# An antibody Fv at the surface of a DUF4143 protein

The target, a DUF4143 domain-containing protein from Lachnospiraceae: MSLLLVDKPSALLENAVAVYLKRRFGEEVYYFKSTQTGIDIDFFIPGEECAIQVAYSLETEEDRETKSLVSFAEKTKGIRRLIIVTNEGERTITKDGLTIEVIPAYKFILGAAF

The starting antibody Fv: VH: QVQLKESGPGLVAPSQSLSITCTVSGFPVRLSRVNWVRQPPGKGLEWLGMIKNGGETFYNSALKSRLSISKDNSKSQVFLKMNSLHTDDTARYYCARLIGYALNYWGQGTTLTVSS VL: DIQMTQSPASLSASVGETVTITCRASGNIDVYLAWYQQKQGKSPQLLVYYASNLEDGVPSRFSGSGSGTQYSLKINSLQPEDFGSYYCQHANPLSLTFGGGTKLEIK

A model of the two together, with the target as the first chain:
């Protein structure tokens, strides 16, 4: 299955995060896609008031990922926490007065966020 | 709609043990991180410990030898136990829910008096 | 363990004044800092999280700022309902620590 391994590192990372979140939160993990607004959020966890994006690298995607999270937080009541899970890197980003945590996947899957 | 409510003995003699129950409604305890905080009369807030959704516990290092936190997911209850009480343990005791790194939801607290 | 030093311990001010309360951490805490208001006889209430994010329903006259080890809560144009005690708080995945508190009294 070499074609699958070469072409989709972001999909593999998102799947690892999905497995962790489903194990931790069960049925209370949601996906959000809106063709009306164009907002795509990989995971939403109401019980932690948290929206999560998975991006293998933020080198070229930071503006899109951060805009999606901020837009979701502005339109959705009860969002206090915004996370981007990446392959590497750990920092915080401030955008439009909101804080976004960037957490490497290996720490996230070990429970660093929850 | 999210509510936490503490209940405890009110008055306890020195050297005895404290047991306080936090009853939680409006969210699943199984999926939540719950903390205990106390406040002596006229003084500041002191964190005692927390229990995470998976049951892991963490404690204030100064009090760890006397504290135990546990929960019953099916009853939506979190328990604080404190041994070897002394009069300095007189305080209002709160349970509070942690979201991110902040305590968003607090109970009204219950007062413990340690006196002979 | 991170220790939080909050100042001043007490503060007197008049309605309409602007006040600033500060909190210093013994090590870098990034933005993992919260501010709480506690009115007498009541439970603490969250005002600010992530150092600068206002909790829903908190008036915009409250603002938080800071980075690294130094943080501040600013209250513009004090109102009668703002008098009470204020606490900063830091947390990491293993622990949580409060500052010593600031009692804000009417002058």
């Amino acid at each position: 299955m070499s074609l699958l391994l070469v072409d989709k590192p972001s999909a593999l990372l998102e799947n690892a995060v999905a497995v962790y979140l489903k194990r931790r939160f069960g049925e209370e993990v949601y996906y959000f896609k809106s063709t009306q607004t164009g907002i795509d959020i990989d995971f939403f966890i109401p019980g932690e008031e948290c929206a999560i994006q998975v991006a293998y690298s933020l080198e070229t995607e930071e503006d899109r990922e951060t805009k999606s999270l901020v837009s979701f937080a502005e339109k959705t009541k009860g969002i206090r926490r915004l996370i981007i899970v990446t392959n590497e890197g750990e920092r915080t980003i401030t955008k439009d007065g909101l804080t976004i945590e960037v957490i490497p996947a290996y720490k996230f899957i070990l429970g660093a966020a929850f | 709609q999210v509510q936490l409510k503490e209940s405890g003995p009110g008055l306890v003699a020195p050297s005895q043990s404290l047991s306080i129950t936090c009853t939680v409604s409006g969210f699943p305890v199984r999926l939540s991180r719950v903390n205990w905080v106390r406040q002596p009369p006229g003084k500041g807030l002191e964190w005692l410990g927390m229990i995470k959704n998976g049951g892991e516990t963490f404690y204030n290092s100064a009090l760890k030898s006397r504290l135990s936190i546990s929960k019953d997911n099916s009853k939506s209850q979190v328990f604080l136990k404190m041994n070897s009480l002394h009069t300095d343990d007189t305080a209002r005791y709160y349970c509070a829910r942690l979201i991110g790194y902040a305590l968003n939801y607090w109970g009204q607290g219950t007062t413990l008096t340690v006196s002979s | 363990d991170i220790q939080m030093t909050q100042s001043p311990a007490s503060l007197s001010a008049s309605v309409g004044e602007t006040v600033t309360i500060t909190c210093r951490a013994s090590g870098n805490i990034d933005v993992y800092l919260a501010w709480y208001q506690q009115k007498q006889g009541k439970s603490p209430q969250l005002l600010v999280y992530y150092a600068s994010n206002l909790e829903d329903g908190v008036p915009s006259r409250f603002s938080g700022s800071g980075s690294g080890t130094q943080y501040s809560l600013k209250i513009n144009s004090l109102q009668p309902e703002d008098f009470g005690s204020y606490y900063c708080q830091h947390a990491n995945p293993l622990s949580l620590t409060f500052g010593g508190g600031t009692k804000l009294e009417i002058k």

Binder residues carry H: for the heavy chain or L: for the light, and target residues have no prefix. Numbering is sequential along each chain. The structures and binding effects described here, however plausible, are computed rather than measured.

The site is rich in charged residues. The heavy chain meets helical Arg24 and Phe25 and the stretch from Gly47 to Glu49. The light chain covers the strand bearing Thr99 and Glu101, and both chains reach Arg80 and Arg81. The starting design serves as the current lead until a round improves on it.

## Around Phe25 and the central arginines

Round 1 puts valine in place of H:Leu31 and leucine in place of L:Tyr32, and computed binding is about level with the current lead. In CDR-H1, the shorter valine keeps Phe25 but loses Glu28. In CDR-L1, leucine gives up the tyrosine's packing and hydrogen bond with Glu101. New hydrogen bonds from H:Tyr101 to Arg81 and Glu101 may compensate. Neither change is kept.

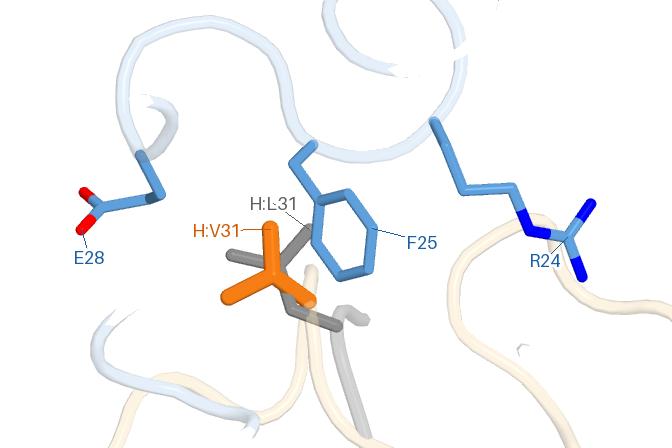
Valine in place of H:Leu31 near Arg24, Phe25 and Glu28, with the old side chain gray, the new one orange and target residues blue. Only one of the repeated predictions is pictured each time, with dashes for its possible hydrogen bonds; some don't hold up in repeat predictions, and the text doesn't count them.

Round 2 brings aspartate in place of H:Gly100 and leucine in place of H:Tyr105, both in CDR-H3, and the prediction signals a large loss of affinity. The glycine lies at the edge of Glu48 and Arg81, and the tyrosine hydrogen-bonds to Glu49. The variant cannot be placed reliably on the target and is dropped. An acid near Glu48 or the missing hydroxyl could be responsible, but both are conjecture.

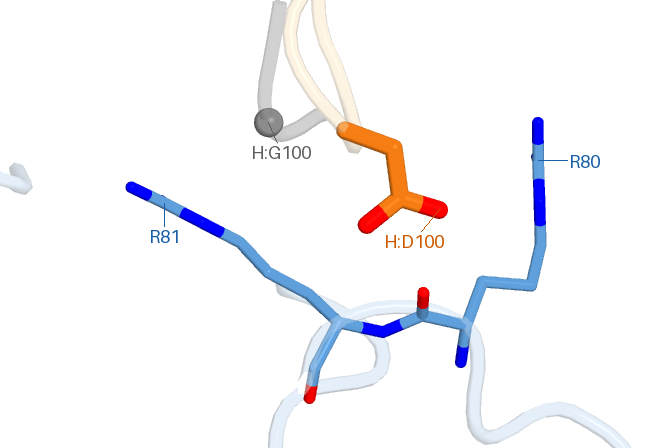
Aspartate in place of H:Gly100, with Arg80 and Arg81.

With isoleucine in place of H:Leu31 in round 3, the binder is expected to track the current lead closely. Both isomers rest against Phe25 and Glu28, suggesting that branching matters little here. H:Tyr105 loses its bond to Glu49 at no evident cost. Leucine stays.

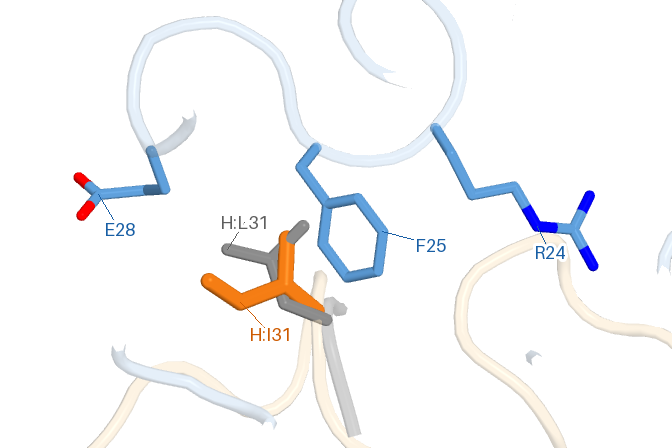
Isoleucine in place of H:Leu31, with Arg24, Phe25 and Glu28.

Round 4 modifies the binder through valine in place of H:Leu31 and phenylalanine in place of framework residue L:Tyr49, and predicted affinity holds steady. Valine this time retains only Glu28. Phenylalanine lies against Arg80 as tyrosine does, so the hydroxyl seems dispensable. Salt bridges from H:Arg30 to Glu28 and H:Glu56 to Arg24 appear without net benefit, and the pair is set aside.

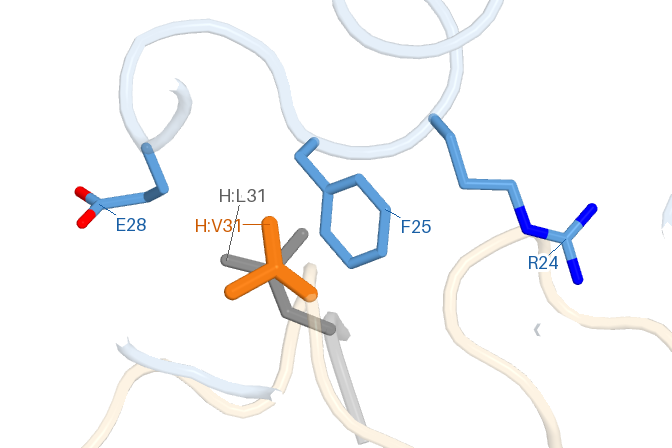
Valine in place of H:Leu31, shown with Arg24, Phe25 and Glu28.

## The Thr99 strand and the Arg24 helix

Grafting in glutamine in place of L:Asn53 in round 5 improves the current lead's modelled grip. This CDR-L2 asparagine only grazes Gly97, Leu98 and Thr99. Glutamine settles against Leu98 and hydrogen-bonds to both the backbone and side chain of Thr99, probably because its extra methylene brings the amide within reach. H:Ile99 also gains contact with Arg80. The change is carried forward.

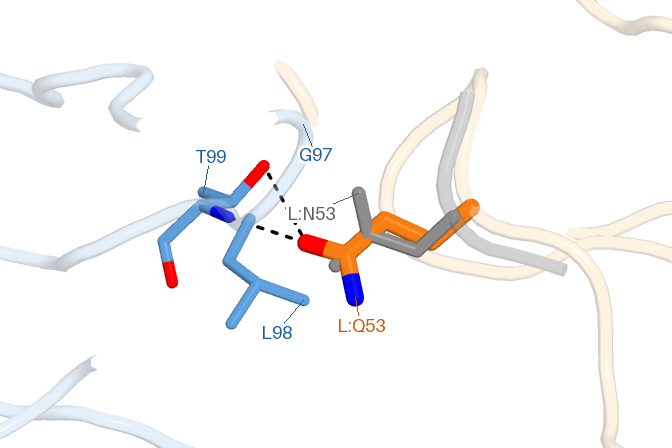
Glutamine in place of L:Asn53, with Gly97, Leu98 and Thr99.

Round 6 puts threonine in place of H:Asn53 and tyrosine in place of L:Pro93, and the computed comparison with the current lead is positive for binding. In CDR-H2, threonine keeps a hydrogen bond to Arg24 but sheds asparagine's packing and backbone bond there, while H:Glu56 gains a salt bridge to that arginine. In CDR-L3, tyrosine takes over proline's contact with Ala112. H:Tyr101 trades a bond to the Ala112 backbone for one to Glu101. Neither change can be credited alone, and both are kept.

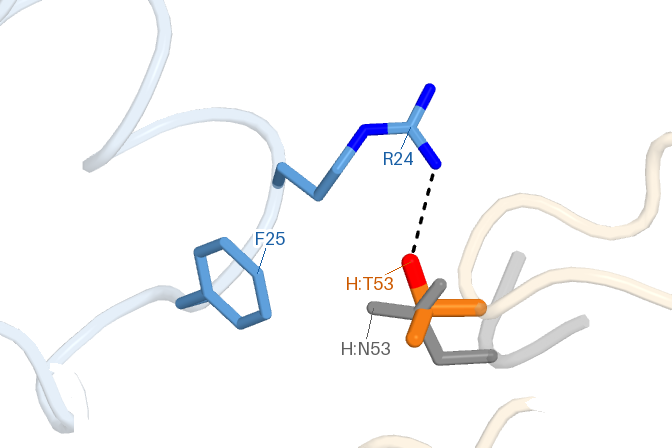
Threonine in place of H:Asn53, with Arg24 and Phe25.

## Glu48 and Thr92

Round 7 brings lysine in place of H:Arg33 and serine in place of L:Asp30, and the prediction signals a loss of affinity. Lysine preserves the CDR-H1 salt bridge to Glu48 and eases the close approach to like-charged Arg81, but loses contact with Phe114. In CDR-L1, serine fails to keep aspartate's hydrogen bond to Thr92. Arginine's broad, flat end may offer packing that charge alone cannot replace. Both changes are dropped.

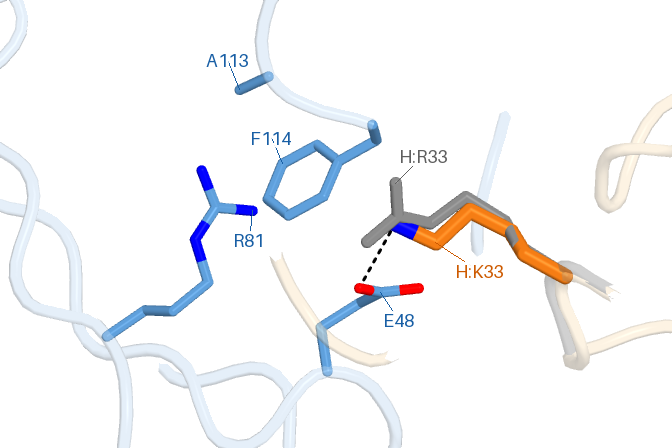
Lysine in place of H:Arg33, with Glu48, Arg81, Ala113 and Phe114.

With glycine in place of H:Thr53 and glutamate in place of L:Asp30 in round 8, the binder is expected to perform much like the current lead. The side-chain hydrogen bonds to Arg24 and Thr92 disappear, as does the H:Glu56 salt bridge, although the H:Leu31 backbone picks up Arg24. The Thr92 bond thus looks expendable, which points tentatively to lysine as the liability in round 7. The current lead stands.

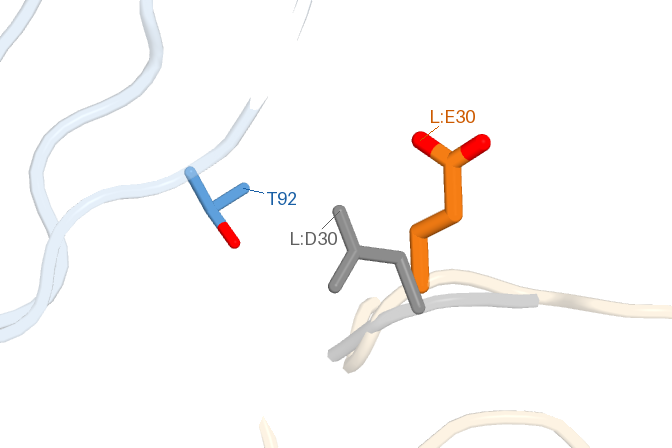
Glutamate in place of L:Asp30, with Thr92.

Round 9 modifies CDR-H3 through proline in place of H:Ile99, and predicted affinity falls. Isoleucine spans Glu48 and Glu49, whereas proline reaches only Glu48. The H:Gly100 backbone gains a bond to Glu48, but H:Tyr101 loses its bond to Glu101, as though the rigid ring reshapes the loop. Isoleucine stays.

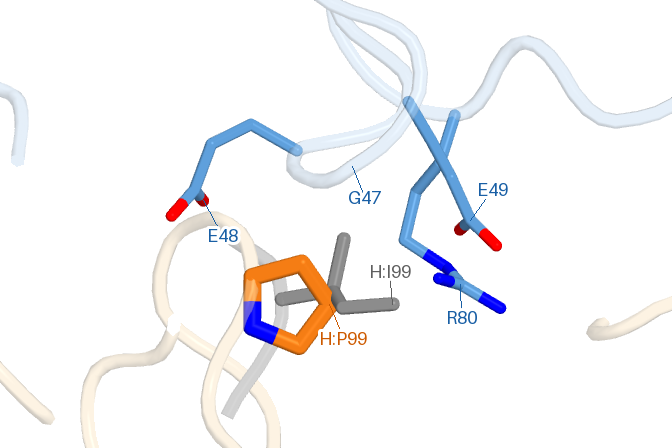
Proline in place of H:Ile99, with Gly47, Glu48, Glu49 and Arg80.

## Glu101 and Arg81

Grafting in arginine in place of L:Tyr32 and asparagine in place of L:Tyr50 in round 10 loosens the modelled grip. Both tyrosines lie against Glu101 and hydrogen-bond to it. Arginine, despite its complementary charge, scarcely reaches the glutamate, and the CDR-L2 asparagine retains only Thr99. L:Gln53 also loses its bond to the Thr99 side chain. The rings probably supply a fit that these polar replacements lack, and both tyrosines remain.

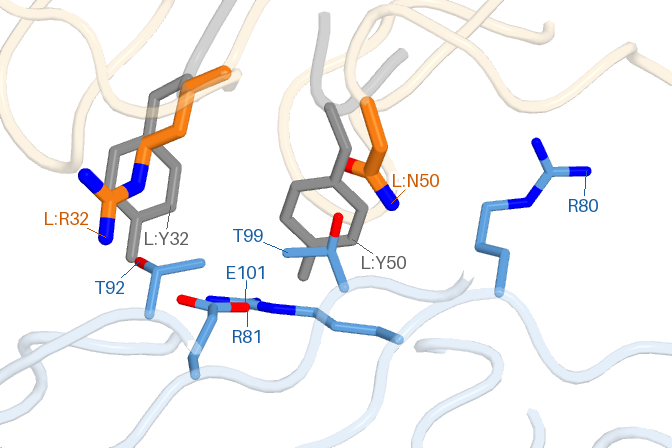
Asparagine in place of L:Tyr50 and arginine in place of L:Tyr32, with Arg80, Arg81, Thr92, Thr99 and Glu101.

Round 11 puts glutamine in place of both H:Thr53 and H:Gly100, and computed binding is weaker than the current lead's. H:Gln53 keeps the Arg24 bond, adds one to Glu48 and leans on Arg24 and Phe25. H:Gln100 presses against Arg81, which glycine only skims. The added contacts do not explain the decline, though H:Tyr101 again loses its Glu101 bond. Together with round 2, this hints that the loop prefers glycine. Neither change is kept.

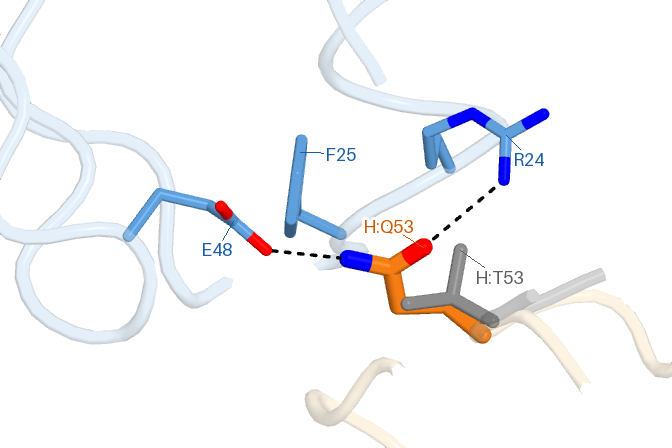
Glutamine in place of H:Thr53, with Arg24, Phe25 and Glu48.

Round 12 brings glutamate in place of L:Tyr32 and glycine in place of L:Tyr93, and the prediction signals reduced affinity. Glu101 now faces a like charge instead of a hydrogen-bonding ring, and glycine leaves Ala112 almost untouched. Repulsion and lost packing may both contribute, and the pair is discarded.

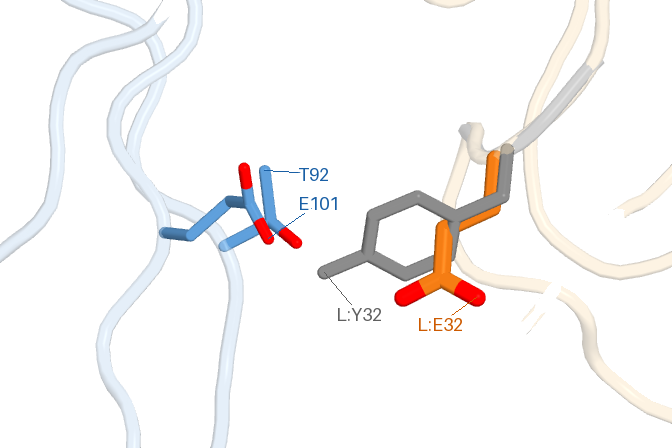
Glutamate in place of L:Tyr32, with Thr92 and Glu101.

## From Arg23 across to Arg80 and Glu101

With isoleucine in place of H:Gly54 and glutamate in place of H:Ala102 in round 13, the binder is expected to outbind the current lead. Where the CDR-H2 glycine merely brushes Arg24, isoleucine lies against both Arg23 and Arg24, whose aliphatic stems can accommodate a nonpolar partner. In CDR-H3, alanine has no stable contact and glutamate only just reaches Arg80. L:Tyr93 gains Gly111, while H:Thr53 loses its Arg24 bond and L:Gln53 its Leu98 contact. The contacts suggest a role for isoleucine, though it is not tested alone. Both changes are carried forward.

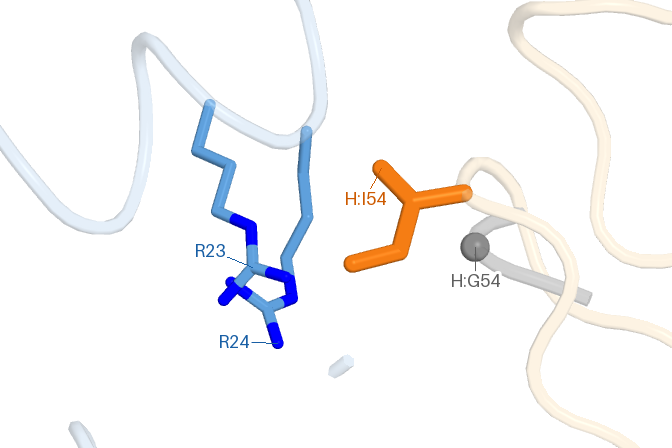
Isoleucine in place of H:Gly54, with Arg23 and Arg24.

Round 14 modifies the binder through phenylalanine in place of L:Tyr50, and predicted affinity holds steady. The ring still covers Thr99 and Glu101 without the hydrogen bond, and L:Gln53 regains Leu98. The ring appears to matter more than its hydroxyl. Tyrosine stays.

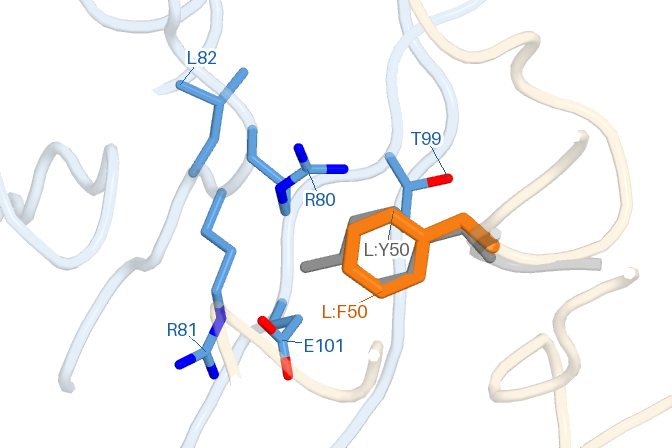
Phenylalanine in place of L:Tyr50, with Arg80, Arg81, Leu82, Thr99 and Glu101.

Grafting in glutamine in place of H:Glu102 in round 15 leaves the modelled grip essentially unchanged. Both side chains make only glancing contact with Arg80, so the negative charge is unlikely to explain the gain in round 13. Glutamate stays.

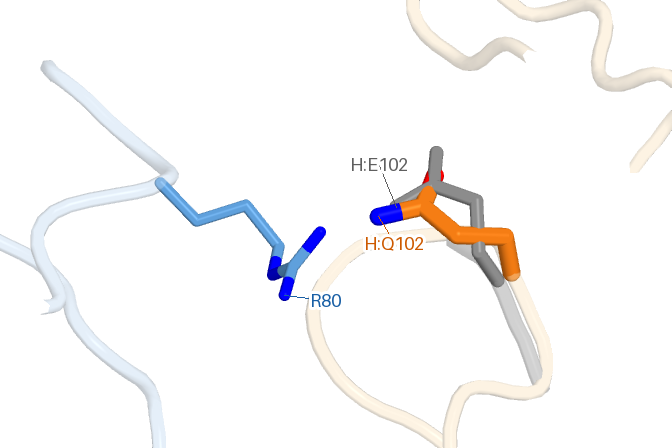
Glutamine in place of H:Glu102, with Arg80.

## The whole interface

The best design is that of round 13, which carries H:Thr53, H:Ile54, H:Glu102, L:Gln53 and L:Tyr93. It is predicted to bind far better than the start, with a confidently modelled interface.

Its sequence: VH: QVQLKESGPGLVAPSQSLSITCTVSGFPVRLSRVNWVRQPPGKGLEWLGMIKTIGETFYNSALKSRLSISKDNSKSQVFLKMNSLHTDDTARYYCARLIGYELNYWGQGTTLTVSS VL: DIQMTQSPASLSASVGETVTITCRASGNIDVYLAWYQQKQGKSPQLLVYYASQLEDGVPSRFSGSGSGTQYSLKINSLQPEDFGSYYCQHANYLSLTFGGGTKLEIK

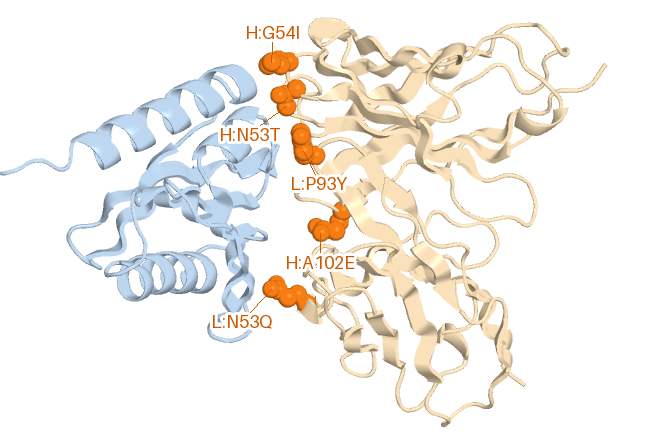
The final complex, with the target pale blue, the binder pale orange and side chains that differ from the start as orange spheres.

At the center, the predictions favor H:Arg33 between Glu48 and Phe114, a branched nonpolar H:Ile99 across Glu48 and Glu49, and aromatic rings around Glu101 from H:Tyr101, L:Tyr32 and L:Tyr50. At the edges they favor reach, above all an amide at L:53 long enough to bond to Thr99. On the evidence of paired changes, they also favor nonpolar bulk at H:54 against Arg23 and Arg24, and a ring at L:93 beside Gly111 and Ala112.

They tolerate similar aliphatic residues at H:31, phenylalanine at L:49 or L:50, and a neutral amide at H:102. They disfavor proline at H:99 and, less certainly, lysine at H:33, aspartate or glutamine in place of H:Gly100, either charge at L:32, and a small polar residue at L:50.